Biochemist: The target is a bacterial MarR family transcriptional regulator, and the site is mostly helical, with small hydrophobic side chains lying among charged ones. How does a binder cover the greasy part without leaving those charges stranded?

The target sequence is: MTGGGVHPGDAERLSVVVGRINRRIRANADGLSYGLTSTLSSIVRLGETRASDLARIEVVTAPSMTRILADLEQRGLIARHDDPDDRRATVVIPTDLGVATLLRARAERASRVGEALSKLGERDRERLVDALDALERLAVRVDEAAAGL

The starting design, a 94-residue minibinder, is: SAEEEFMRILLKLVRWLLRFTKRHPRLYDTAEDAITFVILGQYAFIAGDKEGIREFRRSAERKLERLRRGVPGDPLVDELERMLDDFFDDRERQ

Predicted starting complex, target first:
């Protein structure tokens, strides 16, 4: 990548910290598990999508995705329908309840992060906020690698 | 009830999000953020936190502006703006 700008230790540290923060806010969440929430988020973001595509996106096995989708459907958070142009393809869509559930869960997590941010010193808070655009760009690069782009 | 009234507002925002995401999937995160700030604004309203309501309004407006720059002239962005104004104007008046 860029020469001289990226040290392996910095990449490792960033990965560890992001993972630690994510695990902490996930462990304190009420409602859905992380796997269910992550899958539901992908369905909402994509609109209509196939189970095979979701398994690839979420980096899980096909049987695992089948169980996740069955659970989401049983909860009323997604619905299934056949693609009228390809009867062999089954697609899932989010329900209004599924979207509302996702958005409330995300607001709860954001509130917990906001509380933690408020306990930082002003300088640290400003540095983190200034870095958000760069972190979002990094997330795009990570998504591209997972999708093989 | 107050919860039922907010749920109706949230469902309108949800229907908007689904339509917007279908047209502009790359902007989903920004659009979701705007709606998240509405939810946080409602929490601030319930808590009586008037400064919080204004702060979350400004945050939602920043996301709206990013959407406007991303898809200039899209009437769905105008629709979101109206829903945000209706929600926050009402909560700030109370």

Structural biologist: All the structures here are predictions, and every effect on binding is computed from them rather than measured. The binder's first two helices cover target V99, A100, L103 and A107, while binder R15 and E32 form salt bridges with target D96 and R106. Each candidate alters the binder and is compared with the template, the best design up to that point.

Biochemist: What do L17M and E32Y do?

Structural biologist: They are predicted to be neutral, so the template stays. In helix 1, position 17 leaves target L103 and only grazes V44 and V99. In helix 2, Y32 loses the bridge to target R106 but lies against L102, L103 and R106, which may compensate.

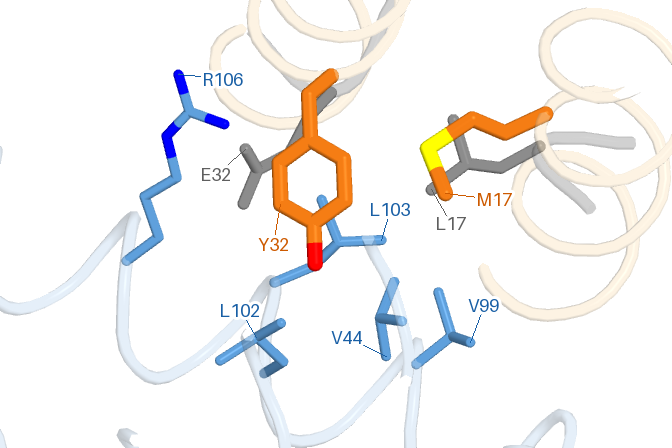
E32Y and L17M with target V44, V99, L102, L103 and R106; in close-ups, old side chains are gray, new ones orange and target residues blue. Each close-up shows one of several predicted models, with close polar atoms joined by dashes; the text goes by what most predictions agree on, which may be fewer bonds.

Biochemist: And L10N with L18Q?

Structural biologist: This candidate ranks far lower. The helix 1 leucines cover target A100 and V99, and with amides in their place no reliable complex emerges. Burying polar groups is a plausible cost.

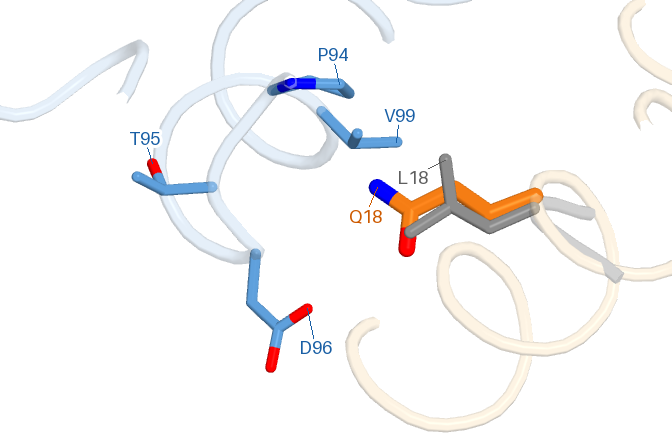
L18Q, laid onto the template's pose, near target P94, T95, D96 and V99.

Biochemist: How about L11F and Y43D?

Structural biologist: They are predicted to weaken binding. F11 rests against target D96, as leucine does. Y43, in helix 2, skims target R104, A107 and E108, whereas aspartate keeps no lasting contact and might be repelled by E108.

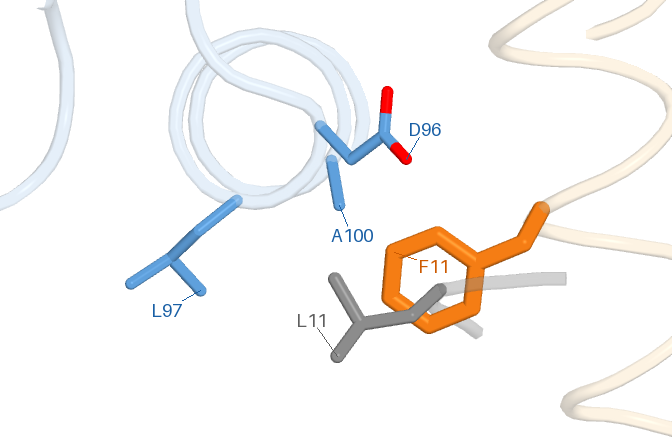
L11F with target D96, L97 and A100.

Biochemist: What of V14L with E32L?

Structural biologist: The pair ranks lower. L14 extends from target V99 to A100 and L103, but binder L10 loses A100, perhaps through crowding. L32 still touches target L103 and R106 without the salt bridge. Binder D33 and T36 gain polar contacts with R106, and Y28 with target S41, apparently to little avail.

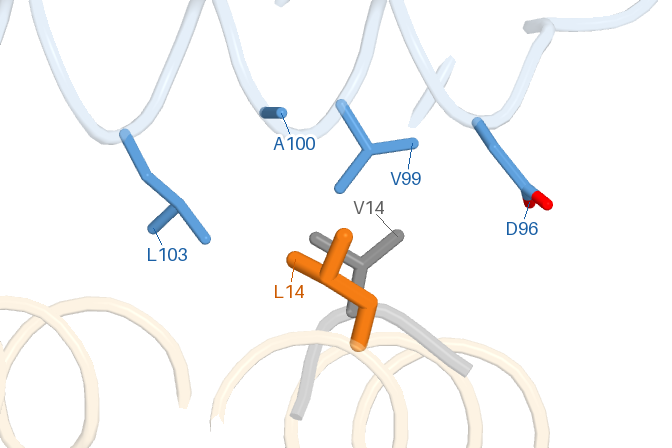
V14L with target D96, V99, A100 and L103.

Biochemist: Suppose we take P25W and E32D.

Structural biologist: The predicted effect is strongly deleterious. P25, in a loop, brushes target R45, and E32 bridges to R106. The candidate has no dependable docked position, so contacts cannot tell us why.

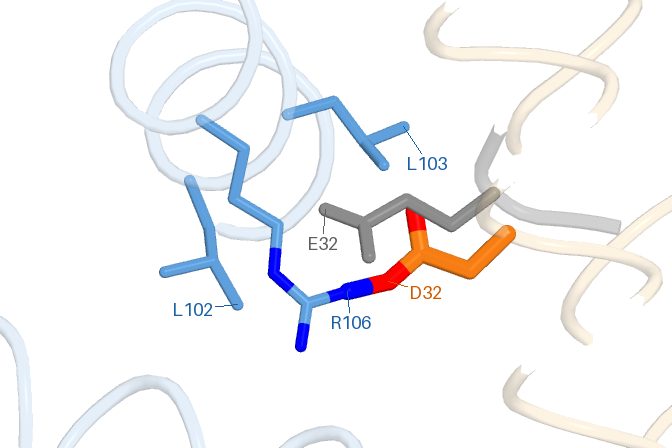
E32D with target L102, L103 and R106.

Biochemist: What happens with L10F and L40P?

Structural biologist: Binding is predicted to weaken. F10 adds target L103 to A100, but P40 gives up A107. Binder T36 shifts from A107 to L103, and I39 loses L103, suggesting that proline disturbs helix 2.

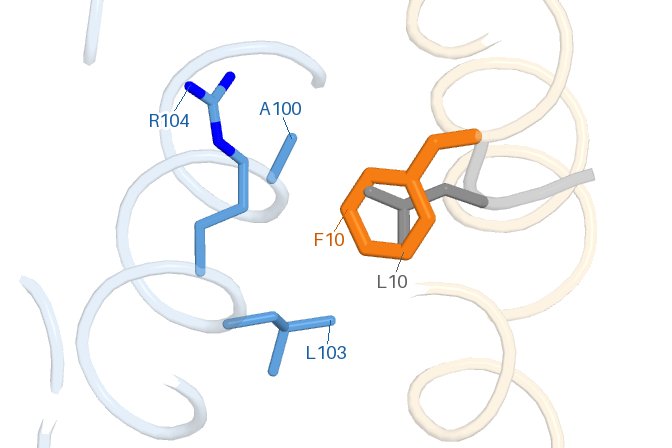
L10F with target A100, L103 and R104.

Biochemist: And E32D paired with P25A?

Structural biologist: That ranks lower. A25 loses the faint contact with target R45. D32 keeps the R106 bridge but no longer reaches L103, so glutamate's extra methylene may matter alongside its charge.

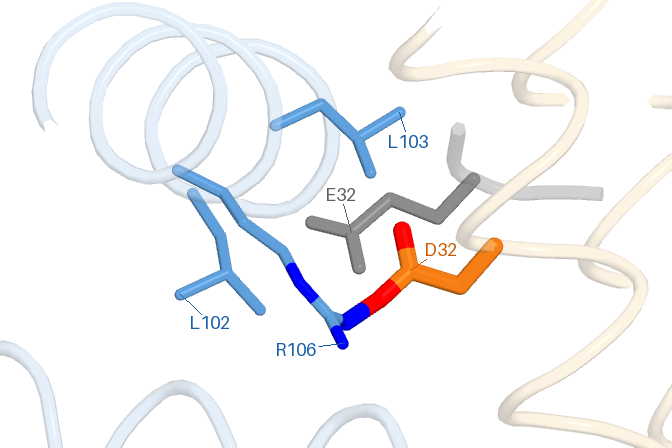
E32D beside target L102, L103 and R106.

Biochemist: What about L18V with E32D?

Structural biologist: These are predicted to weaken binding greatly, and the binder's placement becomes uncertain. Shorter side chains may withdraw cover from target V99 and L103 together, though their shares cannot be separated.

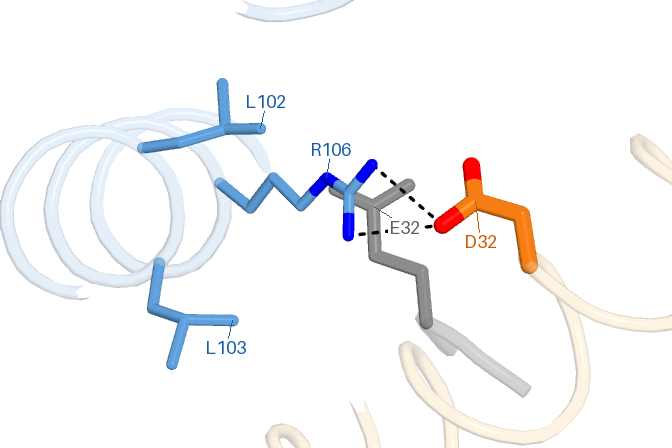
E32D near target L102, L103 and R106.

Biochemist: How do P25Y and L40N fare?

Structural biologist: They rank below the template. Y25 finds no lasting partner in place of target R45. Leucine sits firmly against target A107, whereas N40 merely skirts A107, A110 and S111, a patch with little to satisfy an amide.

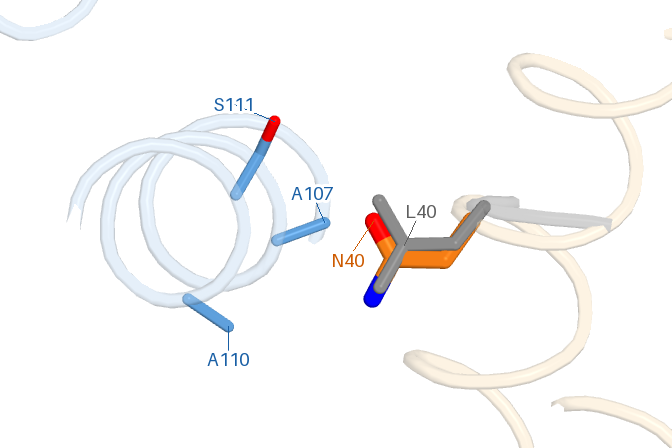
L40N with target A107, A110 and S111.

Biochemist: And L11A with T36A?

Structural biologist: They are predicted to be deleterious. A11 lets go of target D96, and A36, in helix 2, hardly reaches A107. Binder L40 gains target A110, but the alanines probably leave too little surface in contact.

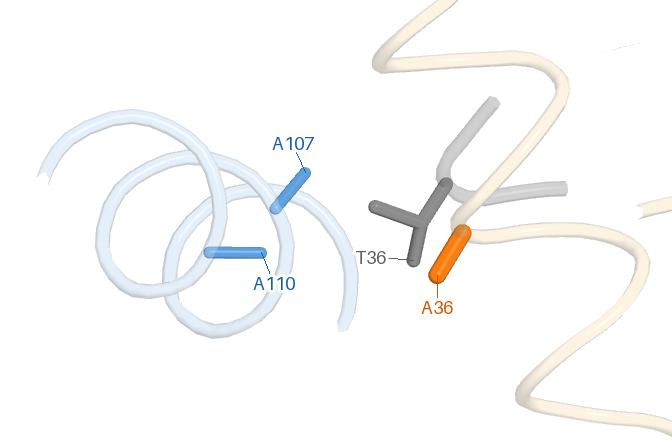
T36A with target A107 and A110.

Biochemist: What comes of Y28D and I35W?

Structural biologist: The candidate ranks much lower, with no trustworthy binding arrangement. In the template's helix 2, Y28 lies against target V44 and R45, and I35 against L103. Losing the ring could hurt, as could tryptophan's bulk.

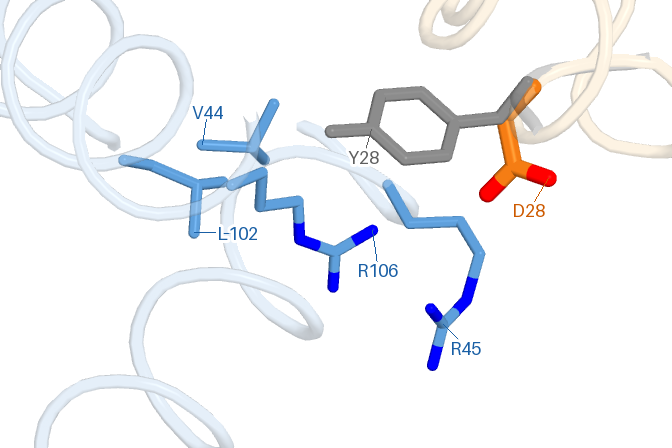
Y28D, laid onto the template's pose, near target V44, R45, L102 and R106.

Biochemist: How about L11Y and Y43F?

Structural biologist: They are predicted to strengthen binding, and this becomes the template. Y11 keeps leucine's contact with target D96. F43 settles against target A107 and E108, which tyrosine only skims. Dropping the hydroxyl may let the ring sit closer, but neither change appears alone.

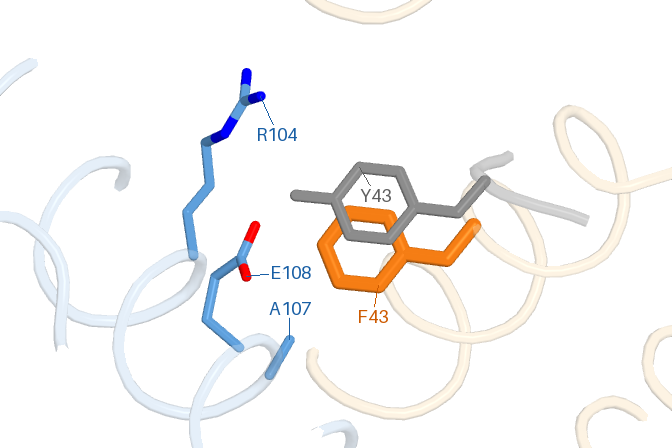
Y43F with target R104, A107 and E108.

Biochemist: On that template, what do L10T and R15N do?

Structural biologist: They rank far lower, and no convincing complex forms. Here L10 touches target A100 and R104, while R15 pairs with D96. Helix 1 probably loses both hydrophobic and electrostatic support.

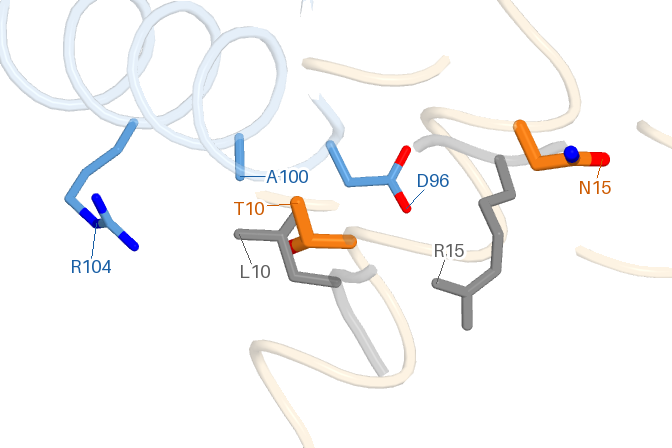
L10T and R15N with target D96, A100 and R104.

Biochemist: And V14I with Y28D?

Structural biologist: A large weakening is predicted. I14 retains target V99 and A100 but loses D96, and D28 abandons V44 and R45. Binder L10, L18 and D29 also lose target R104, V99 and R45, respectively. Both candidates carrying Y28D fall sharply, which casts suspicion on it without isolating it.

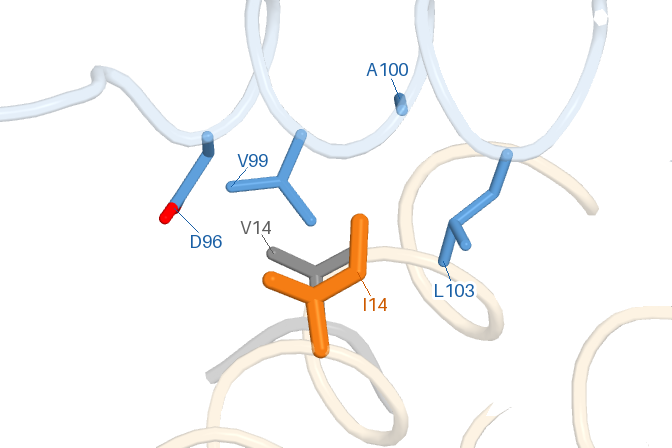
V14I with target D96, V99, A100 and L103.

Biochemist: What about L18R and T36V?

Structural biologist: The pair is predicted to be beneficial and becomes the template. R18 trades contact with target V99 for a salt bridge to D96 and a hydrogen bond to the P94 backbone, a combination that neither glutamine nor valine can offer. V36 replaces a hydroxyl with a methyl and contacts target R106 as well as A107. Either change may contribute, even as binder Y28 loses target V44.

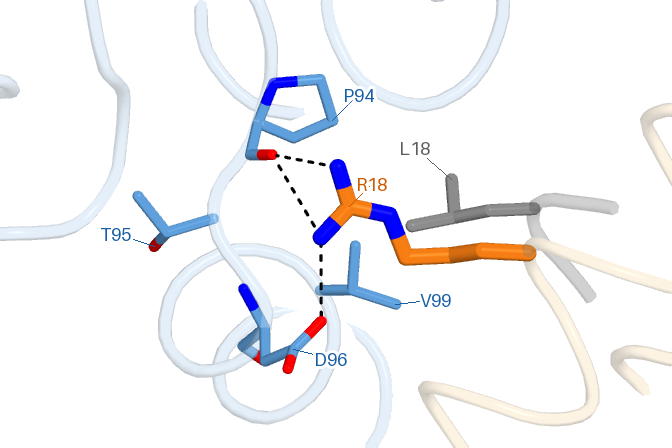
L18R with target P94, T95, D96 and V99.

Biochemist: And K12S with I35V?

Structural biologist: They rank about level with the template, which stays. Neither lysine nor serine at position 12 in helix 1 engages the target consistently, and V35 preserves isoleucine's contact with target L103.

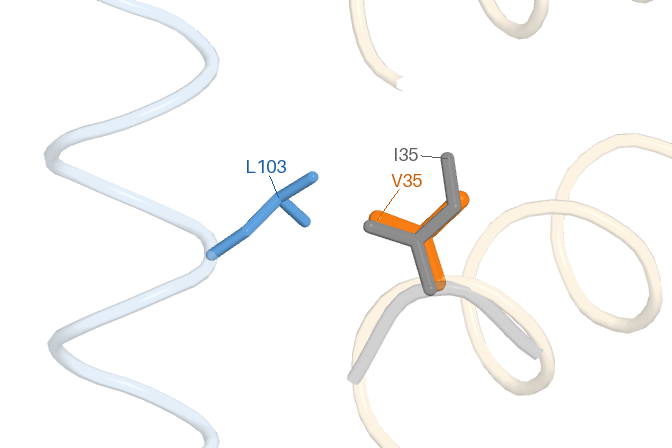
I35V with target L103.

Biochemist: Which design comes out best overall?

Structural biologist: The one carrying L11Y, L18R, T36V and Y43F. It ranks far higher than the start, and its interface is predicted with confidence.

Its sequence is: SAEEEFMRILYKLVRWLRRFTKRHPRLYDTAEDAIVFVILGQFAFIAGDKEGIREFRRSAERKLERLRRGVPGDPLVDELERMLDDFFDDRERQ

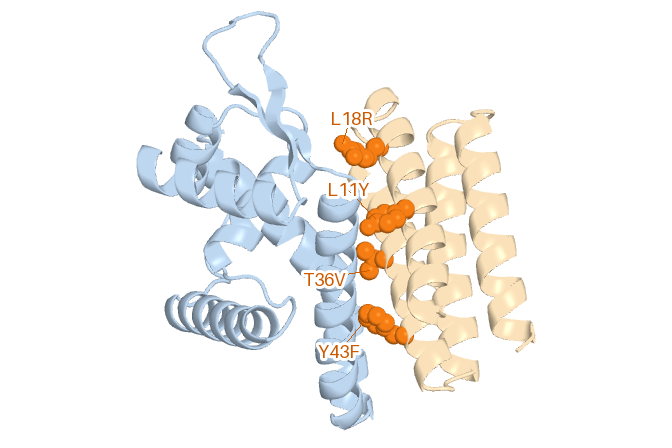
The final complex, with the target pale blue, the binder pale orange and side chains that differ from the start as orange spheres.

Biochemist: So what does this target want from a binder?

Structural biologist: The predictions favor a hydrophobic center bordered by matched charges. On binder helix 1, L10 and V14 cover target A100, with V14 also on V99, and Y11 lies against D96 and L97. On helix 2, isoleucine or valine at 35 meets target L103, while V36, I39, L40 and F43 surround A107.

Around the edge, they favor long, positive side chains at binder 15 and 18 for target D96, an aromatic ring at 28 and an acid at 29 for R45, and acids at 32 and 33 for R106. Tyrosine at 32 also seems tolerated.

Because the changes come in pairs, the warnings are tentative. The predictions disfavor small polar residues at binder 10, 15 and 40, proline in helix 2, alanine at 11 and 36, aspartate at 28, 32 and 43, and extra bulk at 14 or 35.